Fitting a nanobody to a bacterial DNA repair methyltransferase

How can a binder cover a patch of alanine, proline and leucine without stranding the charged groups beside it? Burying nonpolar surface is generally favorable, but any polar group that loses its water needs a new partner. That is the problem posed by this site on a bacterial methylated-DNA--protein-cysteine methyltransferase. All structures and outcomes here are computed predictions, and none comes from an experiment.

The target sequence is: MTVYSAAYRHPELGELTLASDGDYIVGLWFEGRKYFGAGADQRLEPGDGVPVLDAARVWLDRYFAGNPLPAAALPCRPSGTAFQRRVWAILSDIPFGTVRTYADIAAQIAREDGRERALARAVGAANGRNPLSIILPCHRVVGSSGSLTGYAGGIERKIWLLEHEGVDTTSLYVPKRGTAP

The starting nanobody is: QVQLQESGGGLVQAGGSLRLSCTTSGFTSDIIAISWFRQAPGEEREFVGAIWISTGFKDYADSVKGRFTISRDNAKNTFYLQMNSLKTEDTAVYYCAKLGGGLGRFDDDAYDYWGQGTQVTVSS

Predicted complex (target, then binder):
Amino acid sequence: MTVYSAAYRHPELGELTLASDGDYIVGLWFEGRKYFGAGADQRLEPGDGVPVLDAARVWLDRYFAGNPLPAAALPCRPSGTAFQRRVWAILSDIPFGTVRTYADIAAQIAREDGRERALARAVGAANGRNPLSIILPCHRVVGSSGSLTGYAGGIERKIWLLEHEGVDTTSLYVPKRGTAP
Amino acid sequence: QVQLQESGGGLVQAGGSLRLSCTTSGFTSDIIAISWFRQAPGEEREFVGAIWISTGFKDYADSVKGRFTISRDNAKNTFYLQMNSLKTEDTAVYYCAKLGGGLGRFDDDAYDYWGQGTQVTVSS
């Protein structure tokens, strides 16, 4: 499978890489972040002229202008396990400017899917392997006490994204050490 | 009340053409995407094609690429599946479905409304 890439530069967040299989968006990640999605083990081809990559740039322009489209407006194909994709589908429904906790999401999965022991740590692990940063809004998930742990792009980027979205981060905190949710 | 309604099915000879319609009504928010699916007797429902409205992106299953085209009318409440060069293997009940959220065609739970289906029969 051929995977195409394009760069997206943001003055505060730095460079992001978009990836597509030619039809669907399969990845979006920050410079310096490990990417686990489709094409991770191969050379990416230049994405010039791939229409869905152009669509993703427009989506990001809208997001950064404060006029967001929903994640579903982009045709996406994130690669993962059934559990990972379930978590990512729940992420896609978290509204711009709001947050949820790992525990809340785990409780939702347990209730709706019949998984009695879906744990906040398992949700956090799935969140950390999100192949579509920003589009699947894992930055909108925080610990139950307001902890800002567990963002693959780094805590400073997570804070920036939340503040961009209008979330009041003064009641949230950056742990001194890697505190669990 | 929110509704999807397929029409335009029927009997057609192999090599022929048919246009299916999916009429949407009762939606208070803009439709993000519409997909077409089909199901032959004894088989699992299979993806045929989709259109994402705001991006203009269209995707088709490999088995129908180049033969089928999705389009939308000017009133924005009817979606079409133009089926050309039909084969006997295209015989199935065809459904339209509205994307509600989630991961699109890769997440069966992503579709919140389905039509009742329309039969297409391709004779040799």

Residues are numbered sequentially along each chain, with no antibody numbering scheme. Each mutant is made from the best design so far and compared with it.

1. What does F57Y, which adds a hydroxyl in CDR2, do to the starting design? It is predicted to be very damaging. The binder's F57 rests against target D23, Y24 and P75, whereas the mutant cannot be placed reliably. The hydroxyl may be hard to accommodate there, but that remains a guess, and F57 stays.

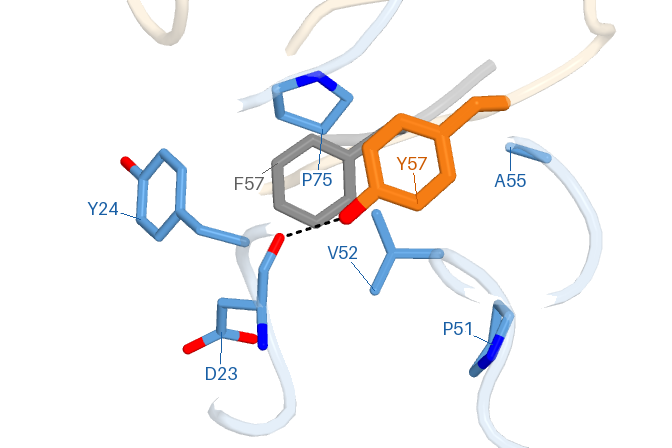
F57Y is shown near target D23, Y24 and P75, with the old side chain gray, the new one orange and target residues blue. These views use one predicted model apiece and draw its polar contacts as dashes; a bond that most other predictions lack is treated as absent in the text.

2. How does I32Y in CDR1 fare? This mutant is a far better predicted binder. Isoleucine touches target P70, A72 and A73, while tyrosine lies against L69, P70 and A73. Its broad ring probably covers this nonpolar stretch more effectively. Elsewhere, binder L103 gains target L136, while binder W52 and T55 lose their packing against target A73 and A55, respectively. I32Y is carried forward.

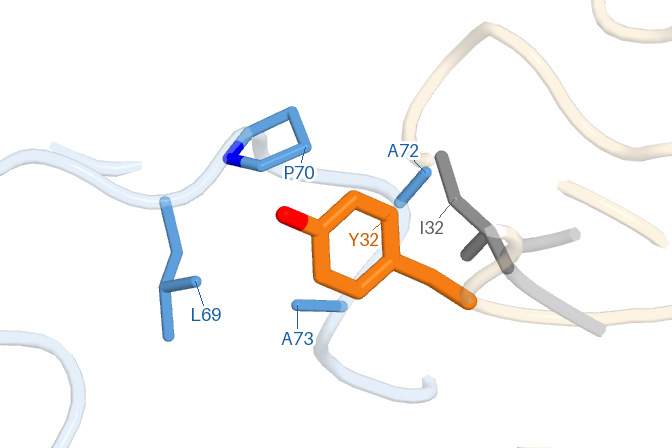
I32Y is shown with target L69, P70, A72 and A73.

3. What follows from W52F, an exchange of aromatic rings in CDR2? The result is a far poorer predicted binder. Tryptophan contacts target Y24, L74 and P75 and hydrogen-bonds to the backbone of A72 and L74. Phenylalanine keeps only the packing against L74 and P75. Both the size of the indole and its NH donor seem to matter, so W52 is kept.

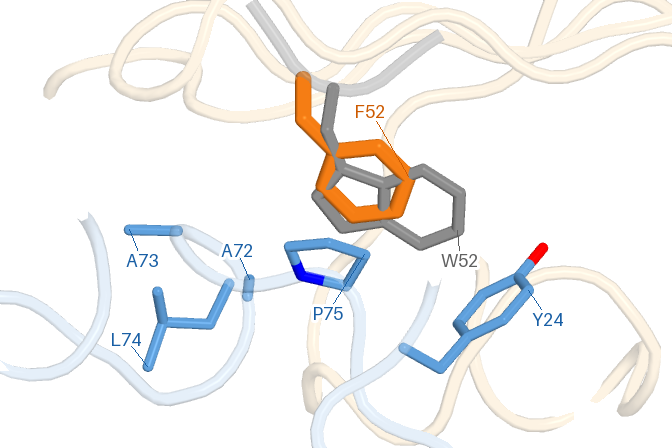
W52F is shown with target Y24, A72, L74 and P75.

4. What happens with W52V+L103F, which alters CDR2 and CDR3 together? The pair is predicted to be severely damaging. Beforehand, W52 makes the contacts just described, and binder L103 sits against target P78, R85, A89 and L136. Afterward, no dependable binding arrangement emerges. Valine cannot supply the indole's hydrogen bonding, which is a plausible cause, but this mutant does not separate the two mutations.

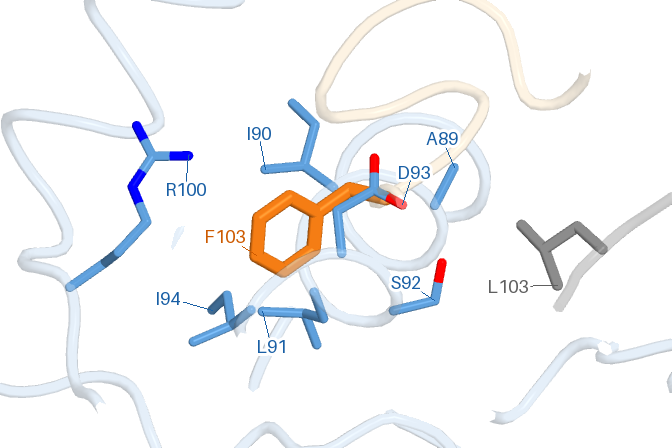
L103F is shown with the mutant laid onto the earlier design's pose, near target A89, S92 and D93.

5. How does W52Y+L103Q compare with the best design so far? It is a much poorer predicted binder. Tyrosine touches target L74 and P75 but lacks tryptophan's hydrogen bonds, and glutamine trades leucine's packing for glancing contact around target A89. The nanobody shifts, bringing its S54 and T55 onto the target while its F57 leaves target D23 and Y24. Either mutation could be responsible, and neither is kept.

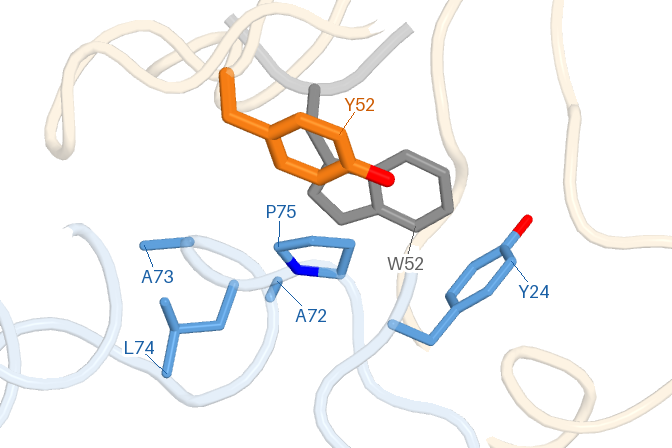
W52Y is shown with target Y24, A72, L74 and P75.

6. What is the effect of G102F, which gives a CDR3 glycine an aromatic side chain? It is predicted to be highly damaging. The glycine backbone hydrogen-bonds to target S92, whereas phenylalanine presses against target A71, C76, P78, S92 and L136. The binder moves, its Y32 losing target L69 and its F57 and D59 losing their packing against target Y24. The ring apparently finds room at the expense of the other loops.

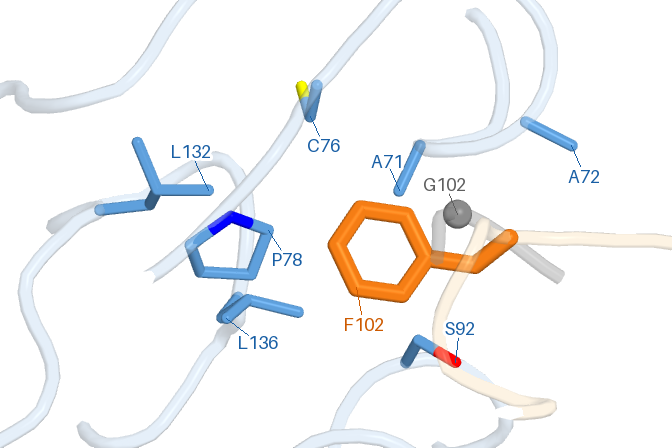
G102F is shown among target A71, C76, P78, S92 and L136.

7. Where does Y32N+G101A leave the design? It makes a poorer predicted binder. Asparagine contacts target A72 and A73, giving up tyrosine's reach to L69 and P70. In CDR3, G101 only brushes the target, while alanine forms a backbone hydrogen bond with target A72. Binder D59 gains a salt bridge to target R77, but binder G102 loses its bond to target S92. The gains seem not to cover the losses.

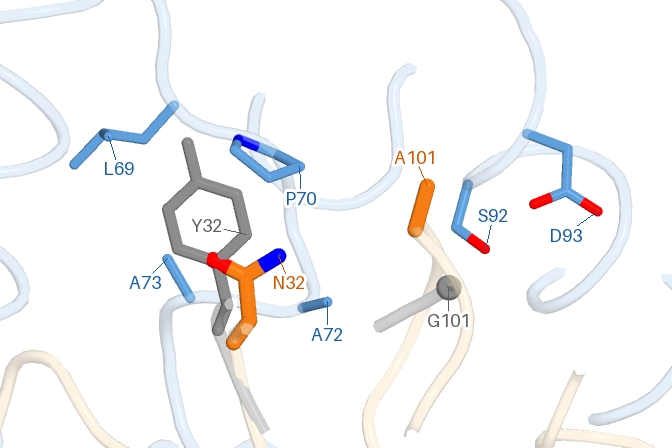
Y32N+G101A is shown with target L69, P70, A72, A73 and S92.

8. What does Y32N do alone? It too is predicted to be damaging. The small polar side chain again touches target A72 and A73 while missing L69 and P70. This mutation could therefore account for the previous result without G101A, and it supports the idea that binder position 32 benefits from a broad packing surface.

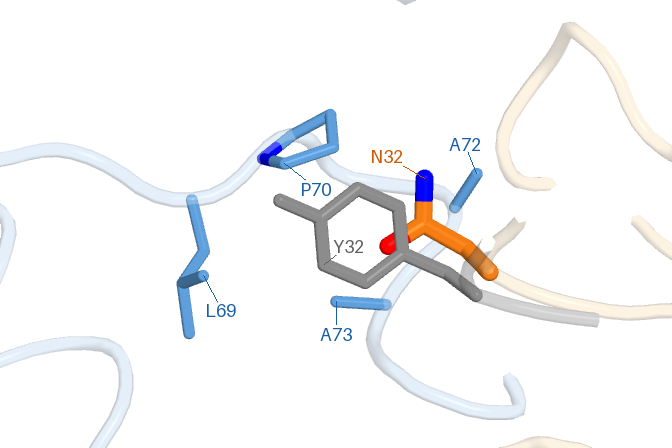
Y32N is shown with target L69, P70, A72 and A73.

9. What about Y32N+D109E, which also lengthens a CDR3 acid? This combination is predicted to be very damaging. N32 behaves as before, and binder T55 regains target A55. Binder D109 forms a salt bridge with target R86, but glutamate finds no lasting partner. Since Y32N alone costs less, D109E probably adds to the harm: keeping a charge does not guarantee keeping its geometry.

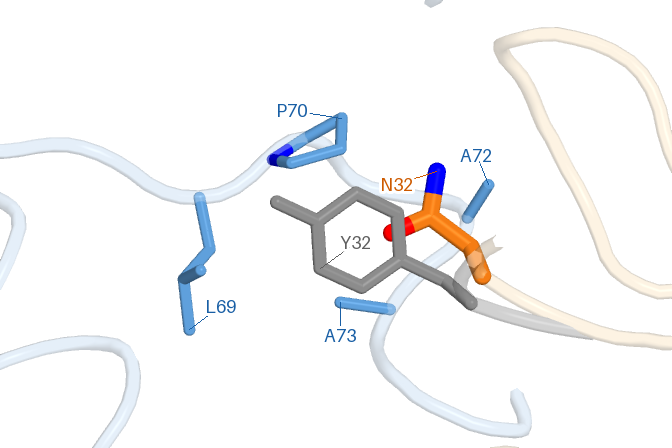
Y32N from the double mutant is shown with target L69, P70, A72 and A73.

10. How does the interface respond to L103D? The mutant is a far poorer predicted binder. Leucine nestles among target P78, R85, A89 and L136, while the aspartate version has no trustworthy placement. Despite the arginine, this patch is largely nonpolar, and burying a short carboxylate there is likely to be costly.

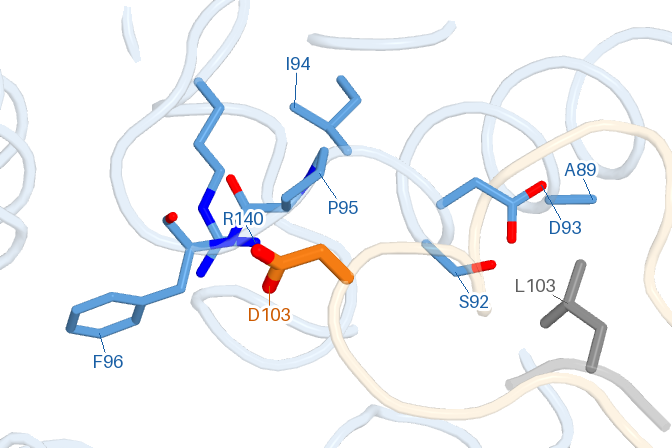
L103D is shown with the mutant laid onto the earlier design's pose, near target A89, S92 and D93.

11. What comes of L103F+R105D in CDR3? The pair is predicted to be advantageous. Phenylalanine keeps leucine's partners and adds target C76 and W88. Binder R105 merely grazes target Y24, whereas aspartate forms a salt bridge with target R85. Binder D59 also pairs with target R77, which binder F106 no longer touches, and binder G101 gains backbone hydrogen bonds to target A71 and A72. Fuller packing and better charge matching may both contribute, but neither mutation is tested alone. Both join I32Y in the best design so far.

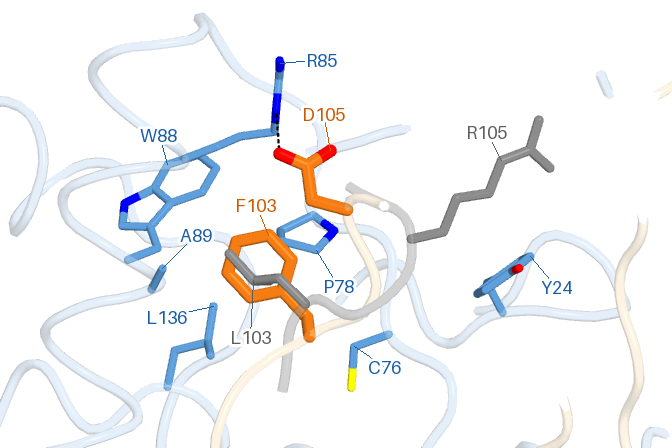
L103F+R105D is shown with target C76, P78, R85, W88 and L136.

12. What does D59S, which removes a CDR2 charge, bring? It yields a much poorer predicted binder. Aspartate touches and hydrogen-bonds to target Y24 and pairs with target R77, while serine holds no steady contact. Binder F57 also slips from target Y24 toward target V52, although binder F106 picks up that tyrosine. Serine is probably too short to replace these interactions, and it lacks the charge. D59 stays.

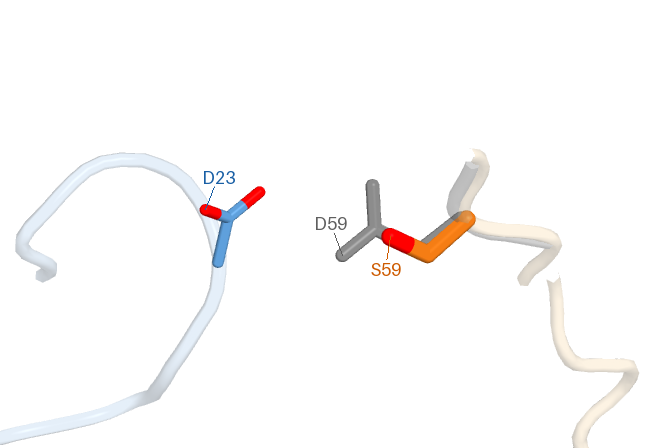
D59S is shown near target D23, with the old binder laid onto the new pose.

13. How does G104Y in CDR3 turn out? It is predicted to be damaging. Glycine scarcely reaches target C76, while tyrosine lies against target Y24 and R77. The contacts do not explain the decline, though the loop may depend on a backbone shape that glycine adopts easily.

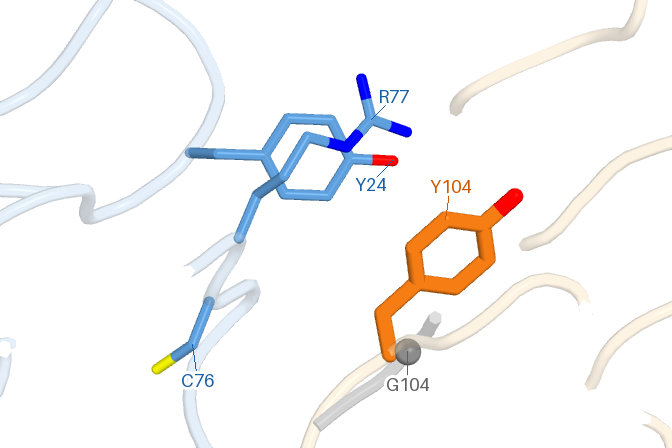
G104Y is shown with target Y24, C76 and R77.

14. What happens when G102I introduces a branched side chain? The mutant is a poorer predicted binder. In the best design so far, the G102 backbone hydrogen-bonds to target A72 and S92. Isoleucine instead contacts target A71, C76, P78 and L136. The backbone bonds of binder G101 disappear, as does the salt bridge of binder D59. As with G102F, added bulk seems to disturb the surrounding fit.

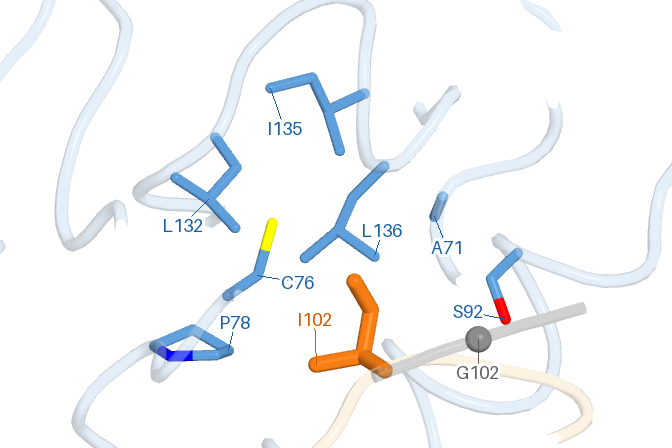
G102I is shown among target A71, C76, P78 and L136.

15. What is the result of G100D, earlier in the same loop? This mutation is predicted to be damaging. Glycine makes only light contact with target A72, while aspartate lands close to target D93. Repulsion between the two acids is a likely explanation.

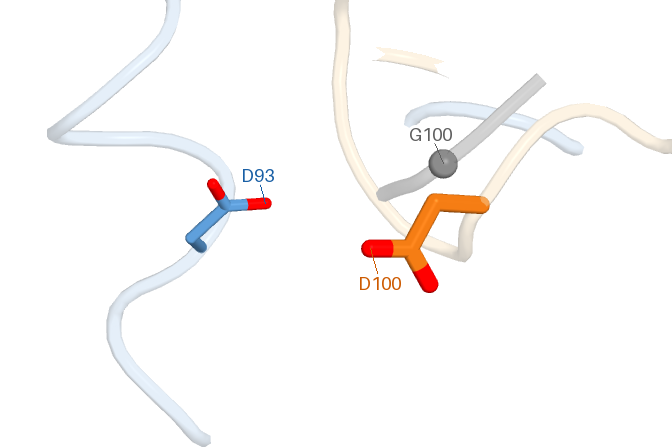
G100D is shown beside target D93.

16. How does the polar mutation G102Q fare? It gives a far poorer predicted binder. Glutamine touches target A89 and D93 and hydrogen-bonds to the latter, replacing glycine's bonds to target A72 and S92. Binder W52 loses its bond to target L74, and binder G101 its bond to target A71. Aromatic, aliphatic and polar replacements all do worse here, suggesting that glycine lets the loop seat closely.

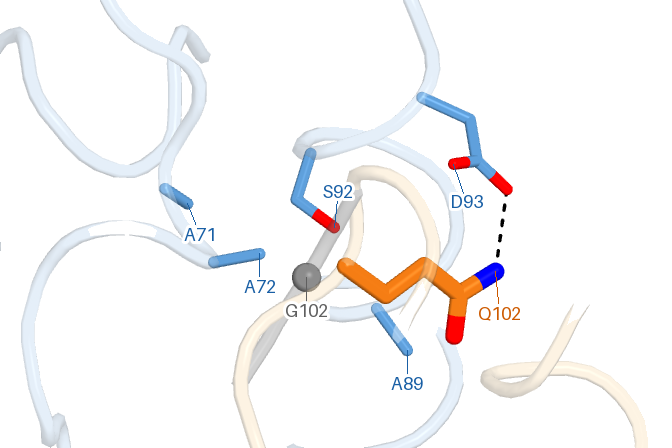
G102Q is shown with target A72, A89, S92 and D93.

17. What does stiffening CDR3 with G101P do? It is predicted to be damaging. Proline, like glycine, shows backbone hydrogen bonding with target A71 and A72, so its own contacts offer little explanation. Binder F103 gains a backbone bond to target S92 but loses target R85, and binder W52 loses its bond to target L74. The constraint may subtly reposition other parts of the interface, and G101 is kept.

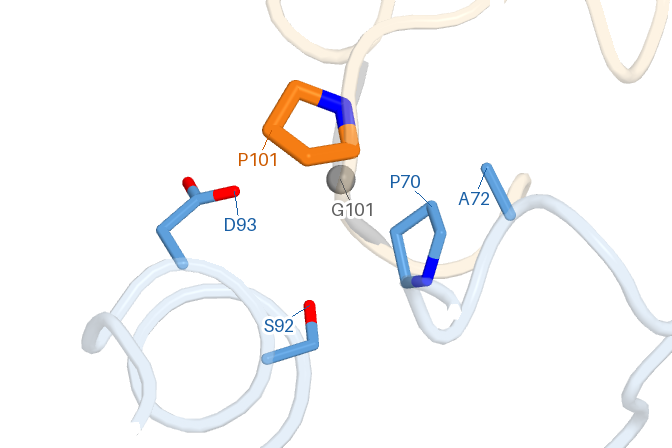
G101P is shown with target P70, A72, S92 and D93.

The best design overall carries I32Y+L103F+R105D. It is a far better predicted binder than the start, and its interface is modelled with confidence.

Its sequence is: QVQLQESGGGLVQAGGSLRLSCTTSGFTSDIYAISWFRQAPGEEREFVGAIWISTGFKDYADSVKGRFTISRDNAKNTFYLQMNSLKTEDTAVYYCAKLGGGFGDFDDDAYDYWGQGTQVTVSS

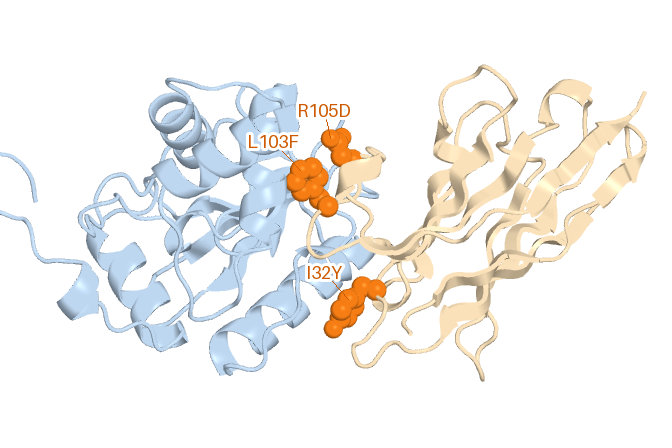
The final complex is shown with the target pale blue, the binder pale orange and the side chains of I32Y+L103F+R105D as orange spheres.

For this target, the predictions favor aromatic side chains at specific binder positions. Y32 covers target L69, P70, A72 and A73, while W52 combines packing with hydrogen bonds to the target backbone, and F57 lies against target D23, Y24 and P75. They also favor acids facing arginines, with binder D59 meeting target R77 and binder D105 meeting target R85. Support for D105 comes jointly with binder F103, which fills the patch around target P78, W88 and L136.

In CDR3, the predictions favor keeping glycine at 100, 101, 102 and 104, with the backbone of 101 and 102 hydrogen-bonding to the target. They argue against side chains at binder position 102, smaller residues at 32 or 52, a hydroxyl at 57, an acid at 100 or 103, and probably a longer acid at 109. New contacts tend not to help predicted binding when they come at the cost of the existing backbone hydrogen bonds.